The target was a RidA family protein from Bacteroidota.

Target sequence: METQKKDTQAHGMPWEAQYGYAQGLKQDGTVWLSGQLGHDEHGTVVGDMETQMRQTYANIRKLLVGFDMTMGDVVDEVVFVLDIDTAFTARQKLGREVYPDPMQVPSTMIGVAGLGLPDALVEIKVVAKKPNGASS

Starting minibinder: GAKLDVLIFQLEPGVFIAIKYNEEEKAYFITIDKDNKLSKYKLTFDEKTKTYSRDSKDGLSFTIKADTLHSGLDKNLSLTLEQVSYTVN

Co-folded model of the target and the binder:
Amino acid sequence: METQKKDTQAHGMPWEAQYGYAQGLKQDGTVWLSGQLGHDEHGTVVGDMETQMRQTYANIRKLLVGFDMTMGDVVDEVVFVLDIDTAFTARQKLGREVYPDPMQVPSTMIGVAGLGLPDALVEIKVVAKKPNGASS
Amino acid sequence: GAKLDVLIFQLEPGVFIAIKYNEEEKAYFITIDKDNKLSKYKLTFDEKTKTYSRDSKDGLSFTIKADTLHSGLDKNLSLTLEQVSYTVN
Repeated sequence: METQKKDTQAHGMPWEAQYGYAQGLKQDGTVWLSGQLGHDEHGTVVGDMETQMRQTYANIRKLLVGFDMTMGDVVDEVVFVLDIDTAFTARQKLGREVYPDPMQVPSTMIGVAGLGLPDALVEIKVVAKKPNGASS
Repeated sequence: GAKLDVLIFQLEPGVFIAIKYNEEEKAYFITIDKDNKLSKYKLTFDEKTKTYSRDSKDGLSFTIKADTLHSGLDKNLSLTLEQVSYTVN
């Protein structure tokens, strides 16, 4: 018991070990992701709100497939943004693209003063869950 | 260093890949998310070519060199699509 590691994931970005955190954790059929940013495979954030949000959802999907999940398993999302007006428009469009049924996903959008990478405009935190029995 | 338990990447728009060693089966498995639908397959190792692959029986083939997979898991934090091969038959 004391030696059991949690089921975690990473993108493999240098800041993960440097800061000290997991990109995602799975326990009892539930996956919690750290808030995701729109960085590419080199760790660079570029583009406007829609471009960054699209990459952010792609980074979420990378972690989810590593946990044997899809966007269809997302049960909650929180969208942290620097500018609500541009983000609302982007989310309305992209939600229909990335979720099989966006009406099955609770969503919160919050305006914030700043995010963890330079030039970041959006960060999205999700929880995903598969049914693990009738009691759910 | 930063050893990964699973190699994850986007192959193309709408297609996401994970490769992870399954301890019970003692083999690497590939999980494919295509347009929010999952499929999962056991990879076969070819000693002559040093590759992990899935032969297509349903029109989908996948191949990755062992050096590429292990480099991605061991130290290479940002793998690109040039480092894998993927074929639709």

Nothing was measured in the lab: structures and outcomes alike were computed predictions.

## Candidate 1

With F9A + A18F + N36D, predicted association with the target deteriorated sharply. In the starting design, the first parent, binder Ala18 lay against target Val65, and binder Asn36 hydrogen-bonded to the backbone of target Met71 and Val98. The candidate could not be placed reliably, so contacts offered no explanation.

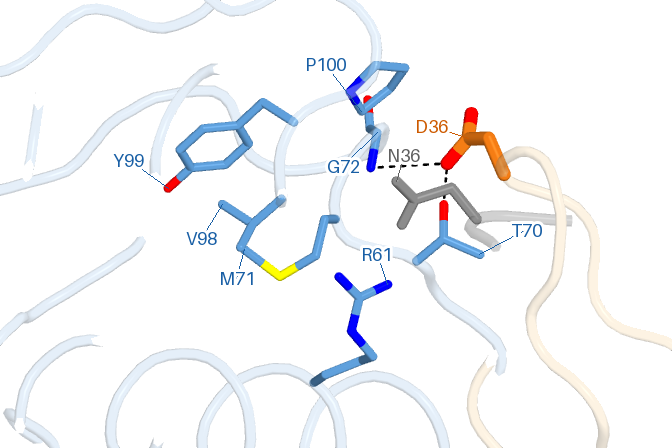
N36D near target Thr70, Met71 and Val98, with the old side chain gray, the new one orange and target residues blue. Each close-up shows one of several predicted models, with close polar atoms joined by dashes; only those that persist from model to model count as bonds in the text.

## Candidate 2

The predicted consequence of Q10E + N36Y + S78Y was weaker binding. Binder Tyr36 bonded to the target backbone at Glu97 instead of Met71 and left target Thr70, while binder Tyr78 leaned on target Met13 and Glu41. Binder Lys20 lost its salt bridge to target Asp7. No single replacement could be blamed.

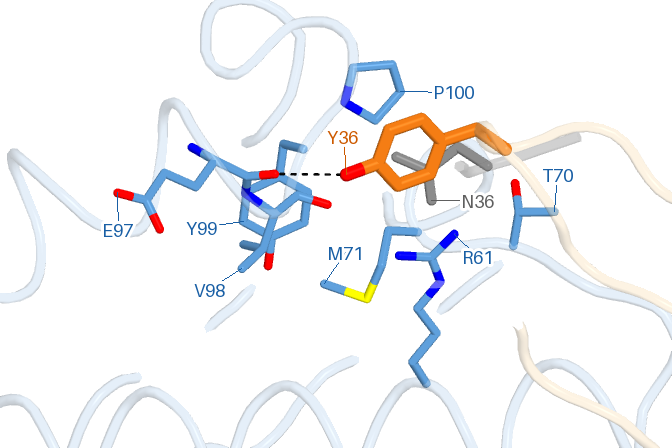
N36Y near target Arg61, Met71, Glu97 and Val98.

## Candidate 3

In a word, the prediction for F9L + F16I + L77F was worse. Binder Phe16 had covered target helix residues Ala58, Arg61, Lys62 and Val65. Isoleucine missed Ala58, perhaps because it lacks the ring's reach. Binder positions 9 and 77 also lost faint contacts.

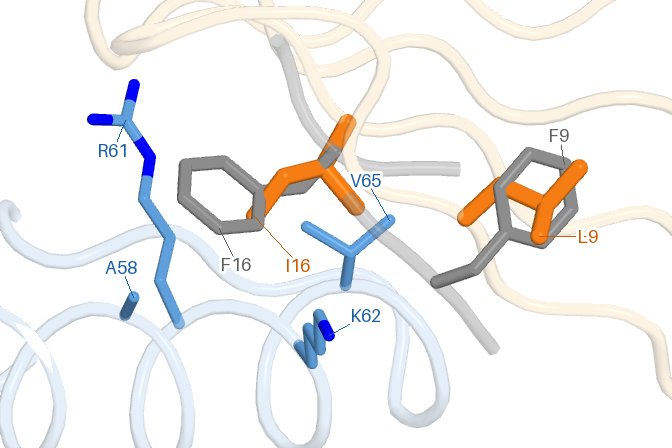
F16I and F9L beside target Ala58, Arg61, Lys62 and Val65.

## Candidate 4

Carrying I8T + L79F, the binder was predicted to bind better than the parent, and replaced it. Binder Thr8 still met target Lys62 but no longer Leu63, binder Phe79 made no lasting target contact, and the salt bridge from binder Lys20 disappeared. These changes did not explain the gain.

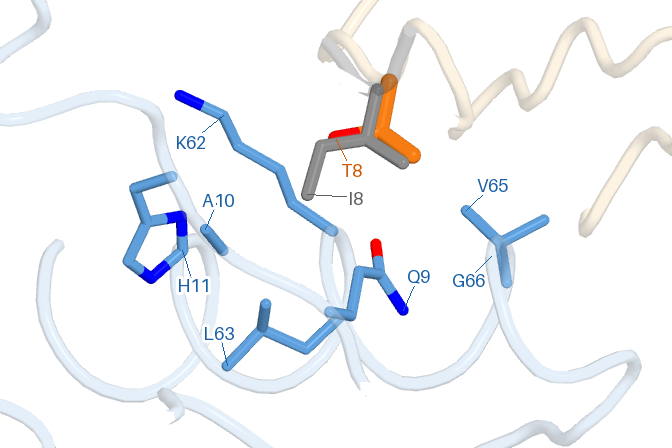
I8T among target Gln9, Lys62, Leu63 and Val65.

## Candidate 5

The expected effect of N76G was weaker binding. Neither residue engaged the target steadily, and binder Lys20 even regained its bridge to target Asp7. Glycine may have loosened this binder loop, but the contacts showed no cause.

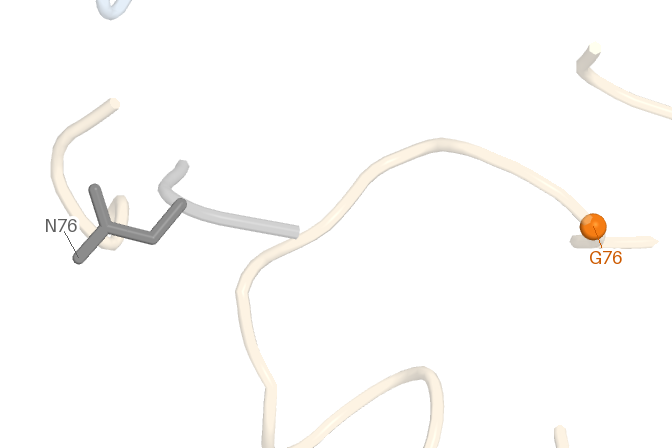
N76G, with the old binder laid onto the new pose and no target residue close enough to draw.

## Candidate 6

With L4M + N36E, modelled association fell steeply. Binder Glu36 formed a salt bridge with target Arg61 but lost the bond to the backbone of target Val98, and binder Met4 had no steady partner. Unlike asparagine, a carboxylate cannot donate a hydrogen bond, which may have outweighed the new charge pair.

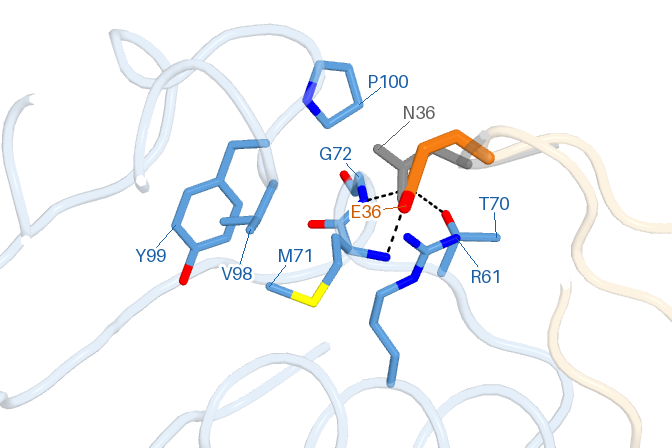
N36E among target Arg61, Thr70, Met71, Gly72 and Val98.

## Candidate 7

For S78P, the prediction was that binding held about level. Binder Pro78 rested against target His42, where serine had made no regular contact. That extra touch brought no evident benefit, and the parent stayed.

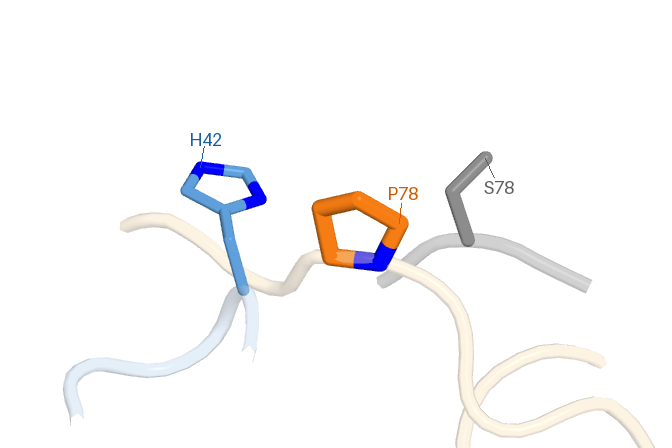
S78P beside target His42, with the old binder laid onto the new pose.

## Candidate 8

The computed verdict on N76G + S78P + F79L was, in a word, better, and this became the parent, with the starting Leu79 restored. Binder Gly76 and Pro78 grazed the target loop around Gly12. Binder Asp5 gained a salt bridge to target Lys5, and binder Thr8 reached target Val65. Neither N76G nor S78P had helped alone, suggesting that the loop replacements depended on one another.

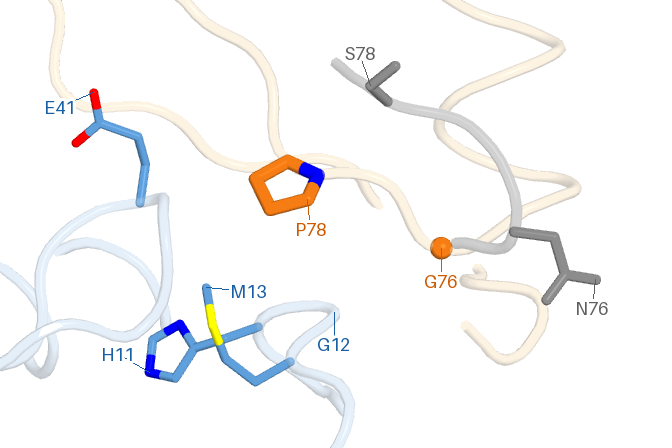
S78P and N76G near target His11, Gly12, Met13 and Glu41, with the old binder laid onto the new pose.

## Candidate 9

Carrying V6R + K20H + N36Y, the binder was expected to bind like the parent, which was retained. Binder Arg6 paired with target Asp7 and bonded to the target backbone at Thr8 and Gly66. Binder Tyr36 sat as in candidate 2, and binder Thr31 lost its hydrogen bond to target Asp68. Gains and losses may have cancelled.

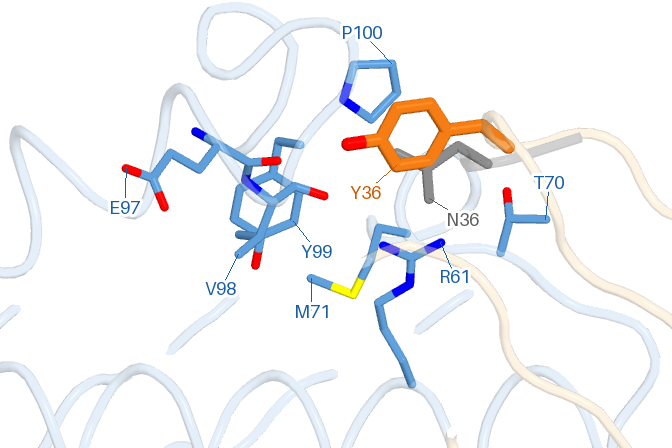
N36Y beside target Arg61, Met71, Glu97 and Pro100.

## Candidate 10

The predicted effect of F16Y was binding neither noticeably stronger nor weaker, so it was not kept. Binder Tyr16 covered the same target helix residues as phenylalanine. The ring apparently did the work, and the hydroxyl added no bond to the target.

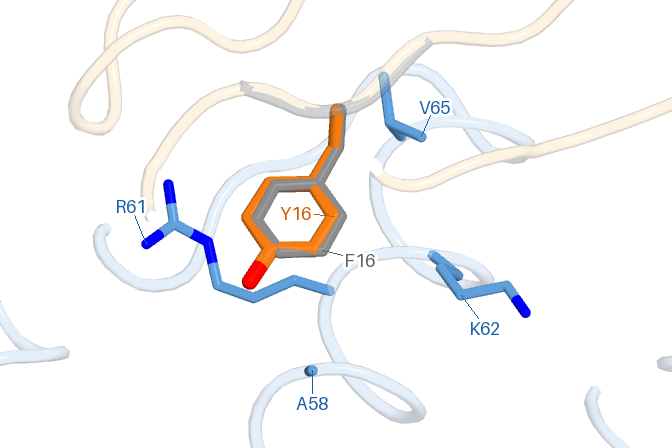
F16Y against target Ala58, Arg61, Lys62 and Val65.

## Candidate 11

With L4G + D5A + F16W, computed association deteriorated greatly. Trimming binder Leu4 and Asp5 removed packing against target Ala10 and the salt bridge to target Lys5. Binder Trp16 added a bond to the backbone of target Ala58, but binder Thr8 left target Val65. The trimmed loop, the larger ring or both could have been responsible.

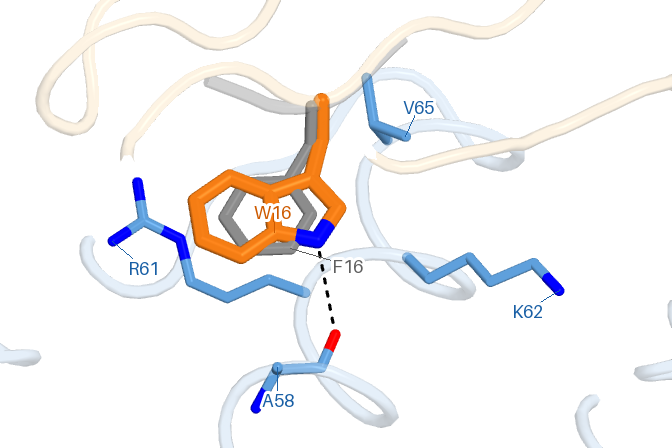
F16W against target Ala58, Arg61, Lys62 and Val65.

## Candidate 12

The modelled consequence of V6L + N36D was poorer binding. Binder Leu6 kept target Gln9 and added Gly66. Binder Asp36 bonded to target Thr70 and the backbone of Met71 and Gly72 but, like glutamate, lost Val98. This again hinted that the site suited a neutral amide, although V6L could have contributed.

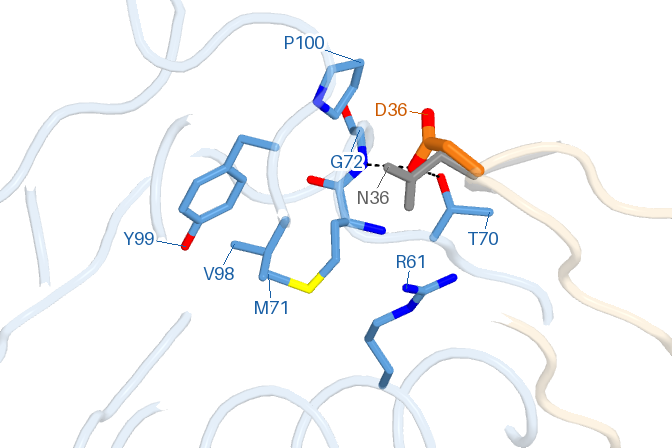
N36D among target Thr70, Met71, Gly72 and Val98.

## Candidate 13

Summed up, the prediction for A18Y + D33Y + D35E was far worse. Binder Tyr33 gave up aspartate's salt bridge to target Arg61, and binder Tyr18 spread over target Arg61, Lys62 and Val65, where alanine had met only Val65. The binder shifted and lost contacts with target Lys5 and Ala10, possibly displaced by the added bulk.

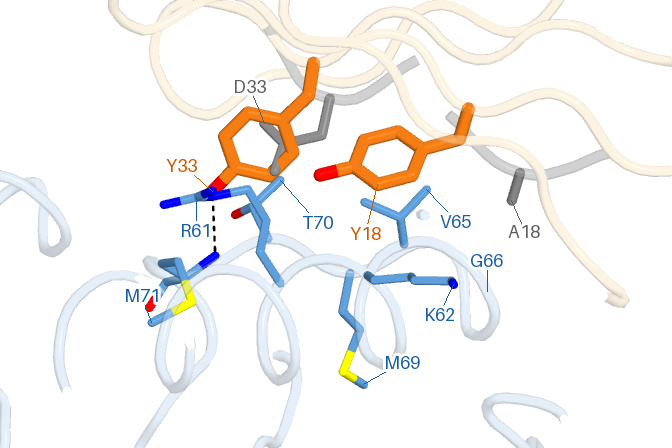
D33Y and A18Y near target Arg61, Lys62, Val65 and Thr70.

## Candidate 14

Carrying F9L, the binder was predicted to outperform the parent, and was carried forward. Binder Leu9, on the first strand, only brushed target Lys62, and the bridge from binder Asp5 to target Lys5 lapsed, so contacts did not account for the gain. The result suggested that F16I or L77F lay behind candidate 3's loss, though that parent differed.

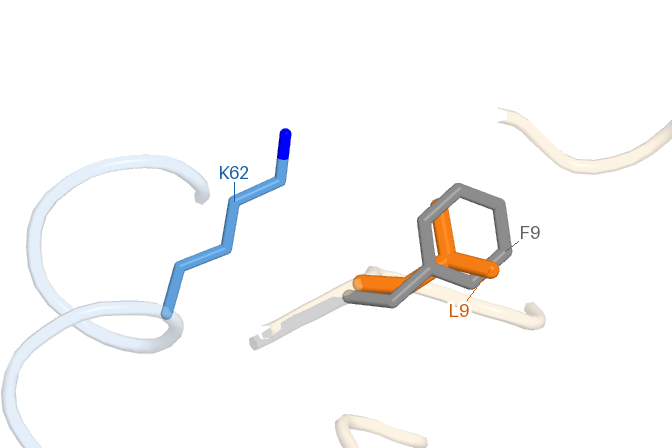
F9L beside target Lys62.

## Candidate 15

The expected effect of V6L + Q10S was weaker binding. Binder Leu6 again reached target Gly66, while binder Ser10 dropped a faint contact with target Ala58. The hydrogen bond from binder Thr31 to target Asp68 also vanished, which may have cost more than the added packing returned.

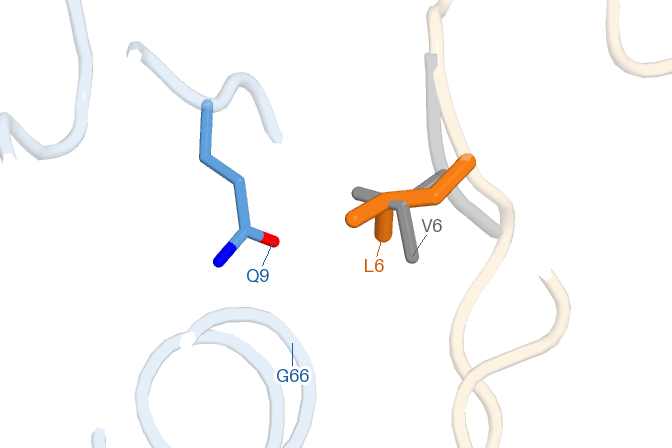
V6L near target Gln9 and Gly66.

## Candidate 16

With I17F + D33Y + N36L, predicted association became much poorer. Binder Tyr33 again lacked the salt bridge to target Arg61. Binder Leu36, whose side chain cannot hydrogen-bond, retained only target Pro100. Binder position 17 still just skimmed target Val65, so the lost polar contacts seemed the likelier cause.

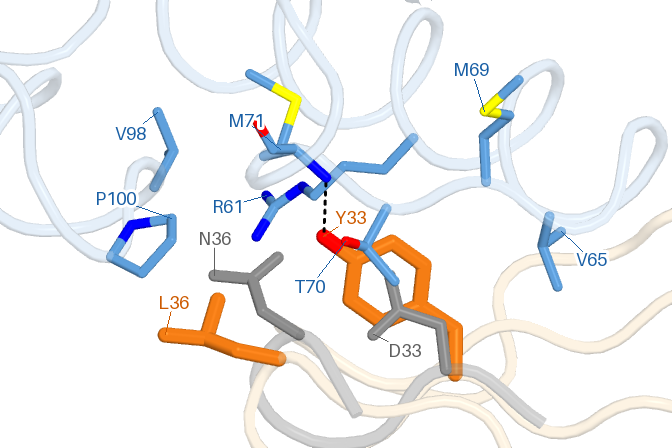
N36L and D33Y among target Arg61, Thr70, Met71 and Pro100.

## Candidate 17

For D5F + F16W + G76E, the computed consequence was a large loss of binding. Binder Phe5 no longer grazed target Lys5, binder Leu4 left target Ala10, and binder Glu76 remained peripheral. Binder Trp16 repeated its bond to the backbone of target Ala58. Both tryptophan candidates also replaced binder Asp5, so their effects could not be separated.

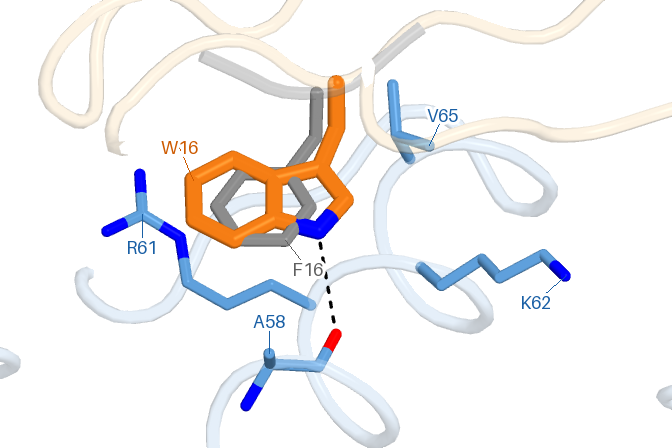
F16W beside target Ala58, Arg61, Lys62 and Val65.

## The resulting design

Candidate 14 was the best overall. It differed from the start by I8T + F9L + N76G + S78P and was predicted to bind far better, with a confidently modelled interface.

Final sequence: GAKLDVLTLQLEPGVFIAIKYNEEEKAYFITIDKDNKLSKYKLTFDEKTKTYSRDSKDGLSFTIKADTLHSGLDKGLPLTLEQVSYTVN

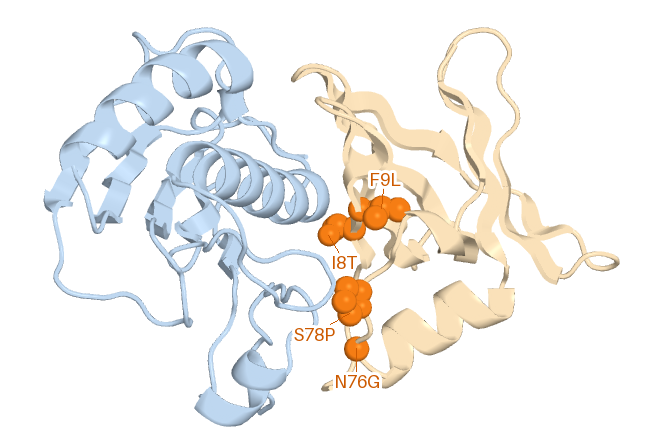
The final complex, with the target pale blue, the binder pale orange and side chains that differ from the start as orange spheres.

## What the predictions favored

Against the target helix spanning Ala58 to Val65, the predictions favored phenylalanine or tyrosine at binder position 16, and the best designs kept a small alanine at 18. They also kept binder Asp33 paired with target Arg61, and the neutral amide of binder Asn36 bonded to the backbone of target Met71 and Val98. Binder Thr31, Leu38 and Lys40 gave target Asp68 a hydrogen bond, packing and a salt bridge, but were never varied.

Elsewhere on the binder, leucine beat phenylalanine at position 9, the only gain traced to one replacement. Thr8, Gly76 and Pro78 were favored only within combinations.

The predictions argued against acidic or bulky residues at binder position 36, aromatics at 18 or 33, isoleucine or tryptophan at 16, leucine at 6, and replacing Leu4 or Asp5. Each warning rested on combined replacements and remained an inference. A new salt bridge or hydrogen bond often failed to improve predicted binding when existing contacts were lost alongside it.